A surface that mixes aromatic rings with charged side chains poses a double problem: a binder must cover the rings closely, yet compensate each polar group that it strips of water. The target here, a putative PIN-family toxin component of a toxin-antitoxin system from unclassified Candidatus Altiarchaeales, offered such a surface to a nanobody.

Target sequence: MKIVVLDTNILISATFWDGNESKLIEKVEEENVVMVTSPEILDEFRRTLAKDRFPLTSEEIDDTVSRMSLLAMIIHPQTKVNVVKDDLEDNKFLECALDAGADFIVSGDRHLLDLKIFKGIKIVKCKKFLEIFGN

Starting nanobody: EVQLVESGGGTVQPGGSLRLSCEVSGTNLGSSLVGWDRQAPGKQRELVATINTRGFSGYADSVKGRFAISRDKDKNTVYLEMNNLKPEDTAVYYCDVFWFDEDNGQLEGSWGQGTQVTVSS

Predicted starting complex, target first:
């Protein structure tokens, strides 16, 4: 069973759109894919949900974050990395994936995608992940 | 090209009701986050209501219980039912659409030209 880390925009997309990202979350719900995350990633997800374009109450934000947290295995990364120089916030996904022994990071972020592979961890767009996994 | 055309605005007295409509072309409402913003004179644009295909609907605190958003996927049209209107609801109302661009990994958005709602005593 494949272990994946999702970047924040993938989590946002899965929350609000019916597309590839929500299909990936369906595979996590069906226990066909293992999602791992960290408090740092969940905190960024919460902050993004709080932006004005998503007029959610605090209760709705809490419920949304809790739903994603219950789907994931939460780890507390111990390893620090400084690989993505142009966006230091992106290193938390690498730290989570490394400490979790993840097979993939799923992202649309160019800084992460340009790495292609990090310490055996493949970095792919959501559509590519589904093609590899769901055939 | 995504295009949005708002209609249904007008002048009403306090306590009145209006129904705004937004016809969308160039994208599928089922694959979009759609909603309504408004901008009152001298104020910043604010998000009023939103809805997506997953059943999330949200409202600004100032309109909860009075406004209702809905959509008709067959007509590719978004509605805002506005009840118990107050002078502070006076604004230009804009329909918006946001979609996730799978190729760019980014949220994209478009806005209409707006329709005026005036609540005057």
């Amino acid at each position: 069973m494949k272990i994946v880390v999702l970047d924040t925009n993938i989590l946002i997309s899965a929350t609000f759109w019916d597309g590839n990202e929500s299909k990936l979350i369906e595979k996590v719900e069906e226990e066909n894919v293992v999602m791992v995350t960290s408090p740092e990633i969940l905190d960024e997800f919460r902050r993004t949900l709080a932006k004005d374009r998503f007029p959610l109450t605090s209760e709705e934000i809490d419920d949304t974050v809790s739903r994603m947290s219950l789907l994931a295995m939460i780890i507390h990364p111990q390893t620090k990395v400084n690989v993505v120089k142009d966006d230091l916030e992106d290193n938390k996904f690498l730290e989570c994936a490394l400490d979790a022994g993840a097979d993939f990071i799923v992202s649309g972020d160019r800084h992460l995608l340009d790495l292609k592979i990090f310490k055996g961890i493949k970095i792919v767009k959501c559509k590519k992940f589904l093609e590899i996994f769901g055939n | 090209e995504v295009q949005l055309v708002e209609s249904g605005g007008g002048t009403v007295q306090p306590g009145g009701s209006l129904r705004l409509s937004c016809e969308v072309s160039g994208t599928n409402l089922g694959s979009s986050l759609v909603g309504w913003d408004r901008q009152a004179p001298g104020k910043q644009r604010e998000l009023v209501a939103t809805i997506n295909t997953r059943g999330f609907s949200g409202y600004a605190d100032s309109v909860k219980g009075r406004f209702a958003i809905s959509r008709d996927k067959d007509k590719n049209t978004v509605y805002l039912e506005m009840n118990n209107l107050k002078p502070e609801d006076t604004a230009v109302y804009y329909c918006d659409v946001f979609w996730f661009d799978e190729d760019n990994g980014q949220l994209e958005g478009s806005w209409g030209q707006g329709t005026q709602v005036t609540v005057s005593s």

Every structure and every verdict on binding came from a computed interface, not from measurement. Residues are numbered sequentially along each chain rather than by an antibody scheme. All changes were made in the nanobody, and each mutant was compared with the working design, the best so far.

## Mutant 1: positions 53 and 54

The changes p.Thr53Tyr and p.Arg54Met replaced CDR2 residues that only grazed the target around Trp17. Predicted binding was weaker, and no reliable pose emerged. The added ring or the lost charge could have been responsible.

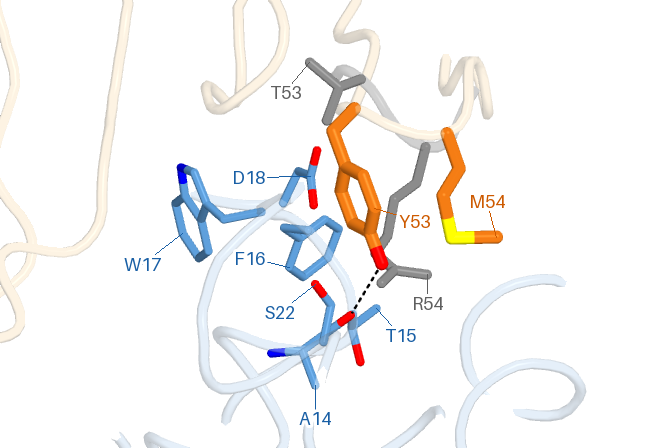
Changes p.Thr53Tyr and p.Arg54Met near target Phe16, Trp17 and Asp18, with old side chains gray, new ones orange and target residues blue. Dashes in these pictures mark polar contacts in a single prediction; the description keeps to bonds found in a majority of the models.

## Mutant 2: positions 33 and 58

In CDR1, p.Leu33Met replaced a leucine resting on target Trp17 and Phe54, while in CDR2, p.Gly58Met added a side chain beside target Pro55. The predicted effect was about neutral, and neither was kept. Met33 lay against target Phe16 and Phe54, and Met58 against Pro55, perhaps trading one nonpolar fit for an equivalent one.

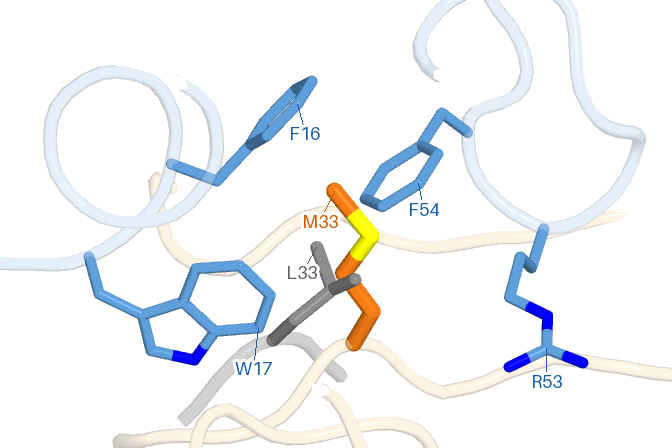
Change p.Leu33Met with target Phe16, Trp17, Arg53 and Phe54.

## Mutant 3: position 33

The same leucine, against target Trp17 and Phe54, was exchanged for its isomer by p.Leu33Ile. This was a far better predicted binder and became the working design. Ile33 retained both rings and also reached target Arg53, which gained a salt bridge to nanobody Asp37. Isoleucine has leucine's size but branches nearer the backbone, so shape probably made the difference.

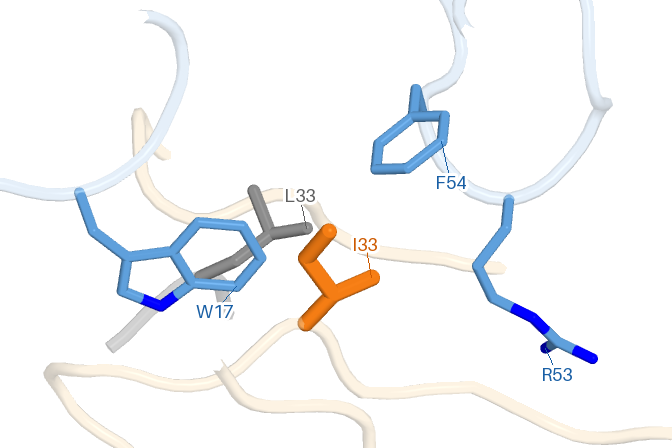
Change p.Leu33Ile with target Trp17, Arg53 and Phe54.

## Mutant 4: position 104

In CDR3, p.Asn104Asp charged a position that brushed target Gly108 and Lys125. Predicted binding was essentially unchanged, so the working design stood. Asp104 remained peripheral, although neighboring Asp103 formed a salt bridge with target Lys127. An exposed ion pair may do little more than repay the cost of displacing water.

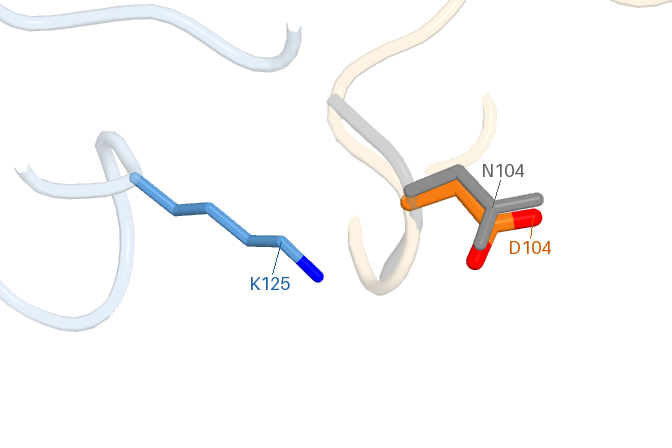
Change p.Asn104Asp beside target Lys125.

## Mutant 5: positions 53 and 105

This mutant combined p.Thr53Leu with p.Gly105Gln. In the working design, Thr53 hydrogen-bonded to the target's Phe16 backbone and leaned on Trp17, while Gly105 skimmed target Asn9 and Gly108. The predicted effect was negative.

Leu53 touched target Phe16 and Trp17 without that hydrogen bond. Gln105 reached target Ile10, Gly108 and Lys125 and bonded to Glu21 and the Cys126 backbone. However, nanobody Ile33 lost its packing with target Trp17, as did nanobody Glu102 with target Asn20. The new contacts may have come at the expense of more useful ones.

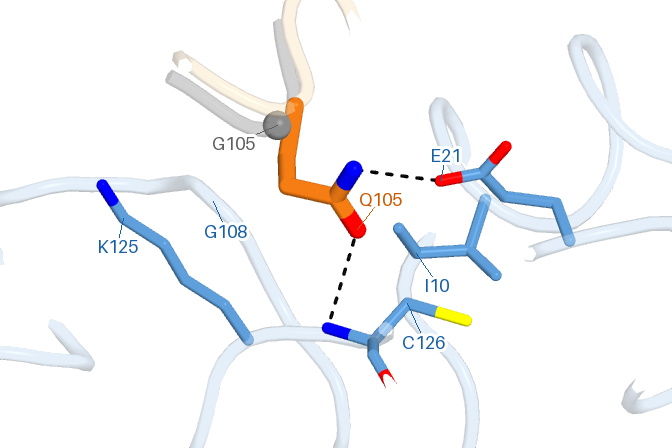
Change p.Gly105Gln among target Ile10, Glu21, Gly108, Lys125 and Cys126.

## Mutant 6: position 105

A single change, p.Gly105Lys, replaced the glycine near target Asn9 and Gly108. Predicted binding was much weaker, and the nanobody could not be placed with confidence. The loop may need glycine's small size or backbone freedom, and nearby target lysines could have added repulsion.

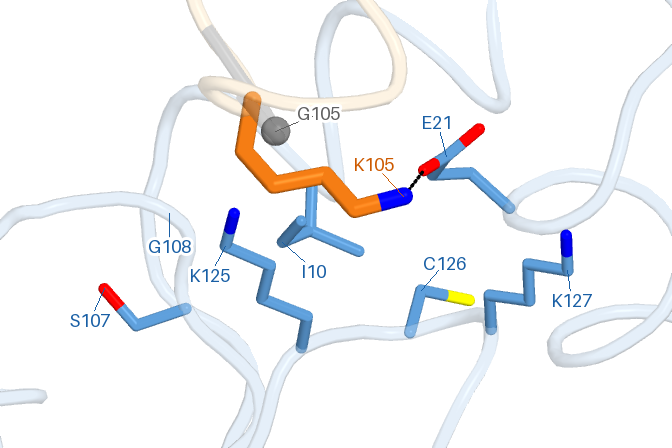
Change p.Gly105Lys near target Glu21, Gly108, Lys125 and Lys127.

## Mutant 7: position 102

The change p.Glu102Arg reversed a CDR3 charge. The glutamate had hydrogen-bonded to the side chain and backbone of target Asn20, while lying close to the like charge of target Glu21. The mutant was a far poorer predicted binder, with no dependable pose. The fit to Asn20 apparently mattered more than relief from repulsion.

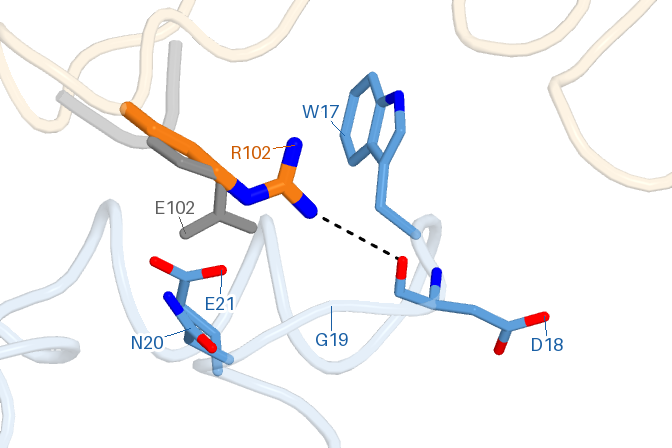
Change p.Glu102Arg beside the target stretch from Trp17 to Glu21.

## Mutant 8: positions 33 and 102

Here p.Ile33Gly removed the side chain contacting target Trp17, Arg53 and Phe54, and p.Glu102Thr shortened the partner of target Asn20. The predicted effect was strongly negative, and the binding mode was uncertain. Lost packing, lost hydrogen bonds or both could account for it.

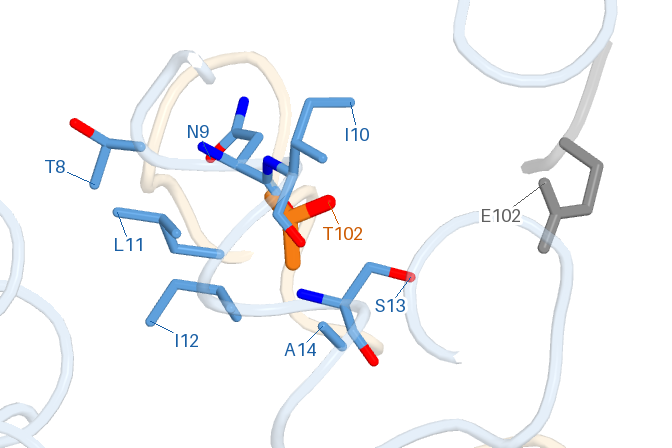
Change p.Glu102Thr laid onto the earlier design's pose, with target residues Thr8 to Ala14.

## Mutant 9: positions 56 and 98

Two nanobody rings were removed by p.Phe56Ser and p.Phe98Leu. Phe56 in CDR2 had hardly met target Pro55, whereas Phe98 in CDR3 had pressed against target Arg53 and Phe54. Predicted binding was stronger, and both changes were carried forward.

The smaller residues retained those contacts, and nanobody Thr50 now packed against target Arg53. Less bulk may have let this target loop settle closer, but neither change could be credited alone.

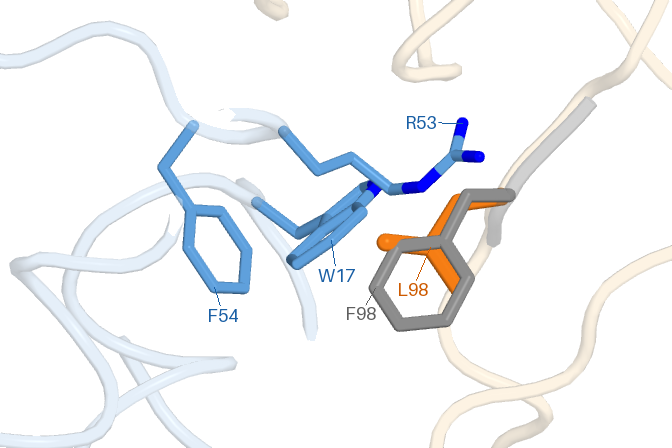
Change p.Phe98Leu with target Trp17, Arg53 and Phe54.

## Mutant 10: positions 100 and 105

In CDR3, p.Phe100Tyr added a hydroxyl to a ring nestled among target Asn9, Ser13, Trp17 and Glu21, and p.Gly105His replaced the glycine next to target Gly108. A much poorer predicted binder resulted, without a trustworthy pose. The hydroxyl may have lacked room, or histidine may have distorted the loop.

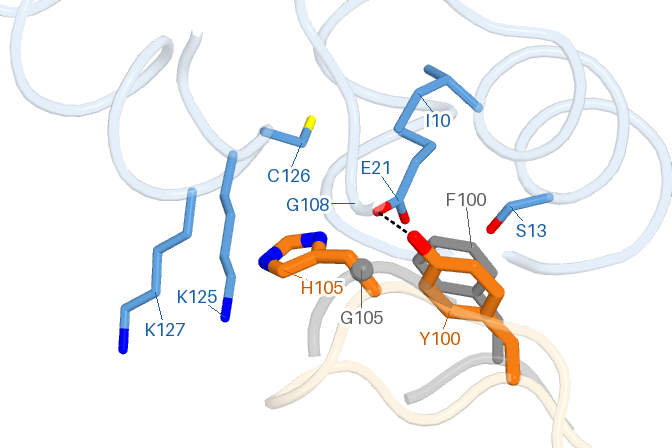
Changes p.Phe100Tyr and p.Gly105His near target Ile10, Ser13, Glu21 and Gly108.

## Mutant 11: position 52

The change p.Asn52Gln lengthened a CDR2 amide that bonded to the target's Phe54 backbone and lay against Phe54 and Pro55. Predicted binding became far weaker. Gln52 merely grazed target Phe16 and Pro55, and nanobody Leu47 and Thr50 lost contacts with target Arg53. The extra methylene probably put the amide out of register, and a new salt bridge from nanobody Arg54 to target Asp18 did not compensate.

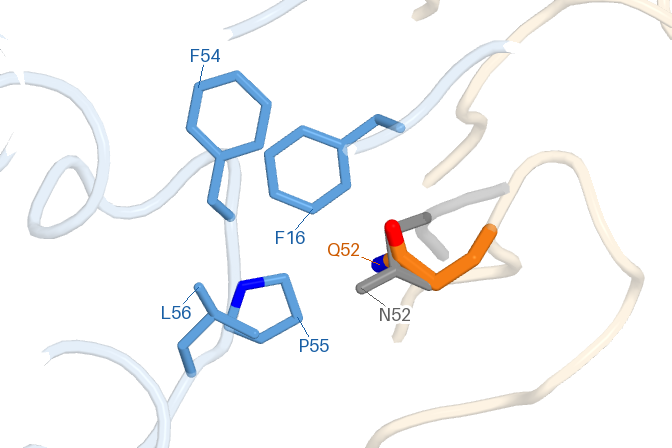
Change p.Asn52Gln with target Phe16, Phe54, Pro55 and Leu56.

## Mutant 12: positions 56 and 106

With p.Ser56Phe, a ring returned to the fringe of target Pro55, while p.Gln106Leu removed a CDR3 amide bonded to target Asn9 and the Gly108 backbone. The predicted effect was large and negative. Phe56 remained marginal, and Leu106 still touched Gly108 but could not form those hydrogen bonds. Their loss was a plausible cause, although the restored ring may have contributed.

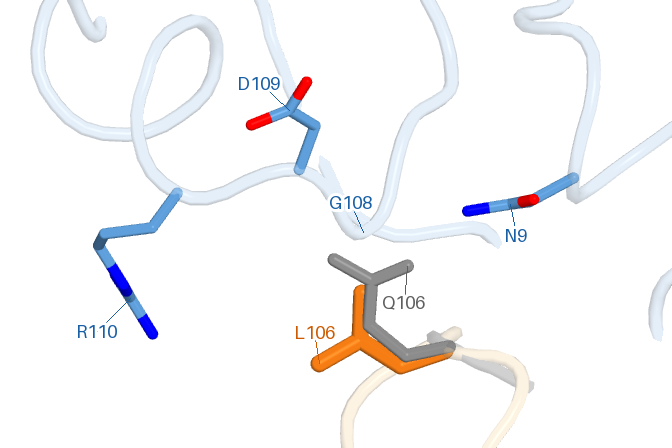
Change p.Gln106Leu with target Asn9, Gly108, Asp109 and Arg110.

## Mutant 13: positions 32 and 104

The pair p.Ser32Leu and p.Asn104Ser altered residues in faint contact with the target, the first at Trp17 and the second at Gly108 and Lys125. The predicted effect was positive, making this the working design.

Both new side chains stayed peripheral, so their own contacts did not explain the gain. Elsewhere, nanobody Ile33 and Asp96 acquired backbone hydrogen bonds to target Arg53, and Ile33 ceased packing against it, suggesting an indirect adjustment of the fit.

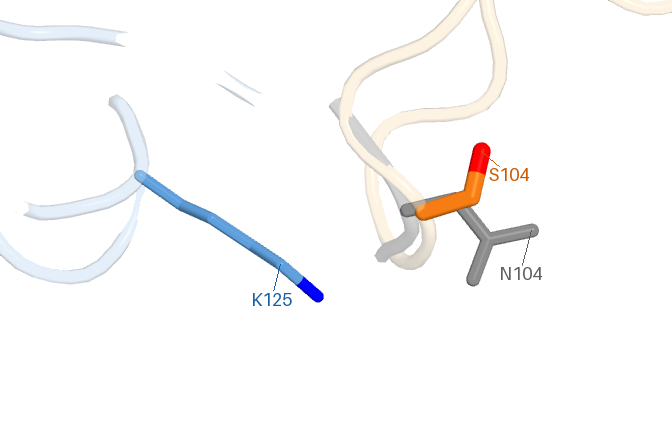
Change p.Asn104Ser beside target Lys125.

## Mutant 14: position 52

Through p.Asn52His, a ring replaced the amide that bonded to the target's Phe54 backbone and rested on Pro55. This gave a far poorer predicted binder. His52 packed against target Phe16 and Pro55 without the bond, and nanobody Thr50 and Asp96 lost contacts with target Arg53. As with glutamine, a larger polar residue seemed unable to reproduce asparagine's geometry.

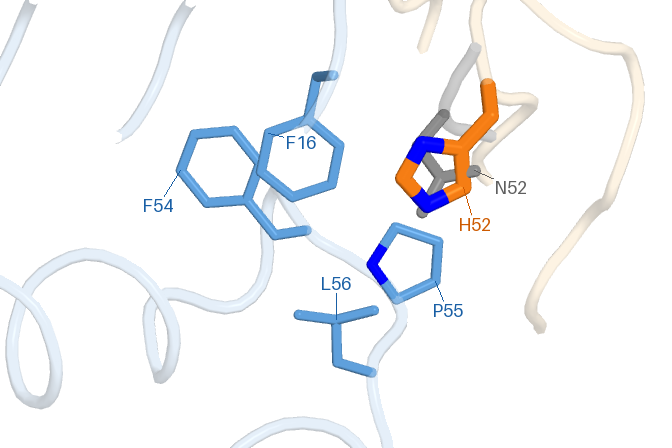
Change p.Asn52His with target Phe16, Phe54, Pro55 and Leu56.

## Mutant 15: positions 54 and 102

The change p.Arg54Val, at a residue just reaching target Thr15, accompanied p.Glu102Lys, at the hydrogen-bonding partner of target Asn20. Predicted binding was much weaker. Neither new residue held a lasting contact with the target. The result again suggested a need for the bonds to Asn20, though the two changes were not separated.

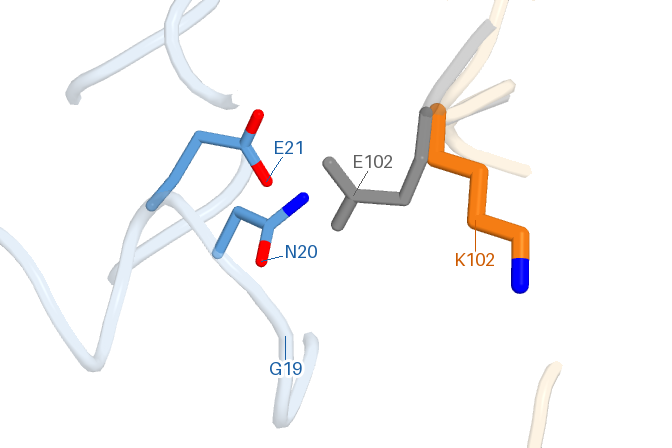
Change p.Glu102Lys with target Gly19, Asn20 and Glu21.

## Mutant 16: positions 56 and 58

Two positive charges entered CDR2 with p.Ser56Arg and p.Gly58Arg. Both old residues had brushed target Pro55, and the serine also target Glu60. The mutant was a poorer predicted binder.

The arginines lay against Pro55 and formed salt bridges, Arg56 with target Glu60 and Arg58 with target Asp52. Meanwhile, nanobody Ile33 and Asp96 lost their backbone bonds to target Arg53. Ion pairs at the rim were probably a poor exchange for those bonds.

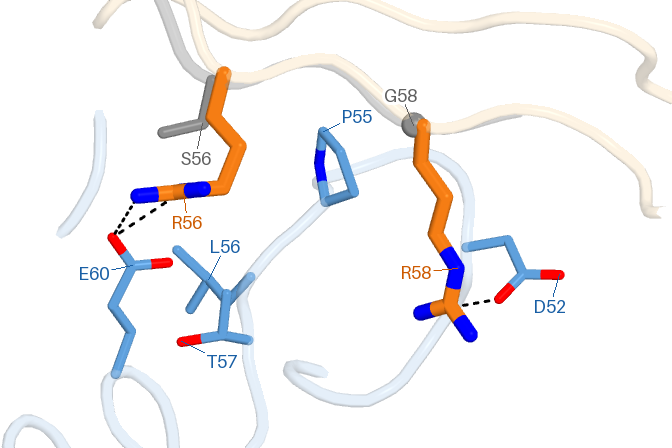
Changes p.Ser56Arg and p.Gly58Arg with target Asp52, Pro55, Thr57 and Glu60.

## Mutant 17: positions 33 and 57

Here p.Ile33Tyr enlarged the side chain set among target Phe16, Trp17 and Phe54, and p.Ser57Glu charged a residue that skimmed target Pro55. The predicted effect was strongly negative. Tyr33 kept Phe16 and Phe54 and reached Pro55, but gave up Trp17 and the backbone bond to target Arg53. Nanobody Thr50 also lost contacts with that arginine, and Glu57 found no steady partner. The tyrosine may have crowded the site, although a cost from glutamate could not be excluded.

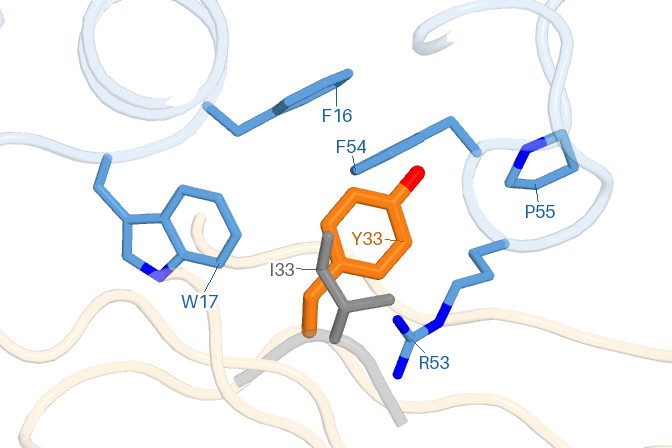
Change p.Ile33Tyr with target Phe16, Trp17, Arg53, Phe54 and Pro55.

## The resulting design

The best design overall was mutant 13, carrying p.Ser32Leu, p.Leu33Ile, p.Phe56Ser, p.Phe98Leu and p.Asn104Ser. It was a far better predicted binder than the starting nanobody, with a confidently modelled interface.

Final sequence: EVQLVESGGGTVQPGGSLRLSCEVSGTNLGSLIVGWDRQAPGKQRELVATINTRGSSGYADSVKGRFAISRDKDKNTVYLEMNNLKPEDTAVYYCDVLWFDEDSGQLEGSWGQGTQVTVSS

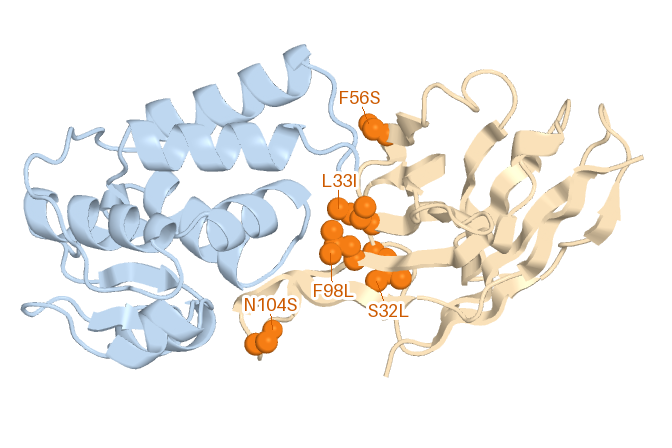
The final complex, with the target pale blue, the nanobody pale orange and side chains that differ from the start as orange spheres.

The predictions favored compact nonpolar side chains against the target's aromatic patch of Phe16, Trp17 and Phe54. Isoleucine at nanobody position 33 was the only gain traced to a single change, and leucine sufficed at 98. They also favored close polar pairing with the adjoining target loop: nanobody Thr50, Asp96 and the Ile33 backbone held target Arg53, while the short amide of nanobody Asn52 met the target's Phe54 backbone. In CDR3, the preferred arrangement kept Glu102 on target Asn20 and glycine at 105. Nanobody Phe100 against target Trp17 and Gln106 bonded to target Asn9 also appeared worth keeping, on the evidence of paired changes only.

The predictions disfavored larger residues at nanobody position 52, positive charge at 102 or 105 and, less certainly, a ring or glycine at 33. Nor did they reward extra salt bridges at the edge of the site when the hold on target Arg53 loosened in return.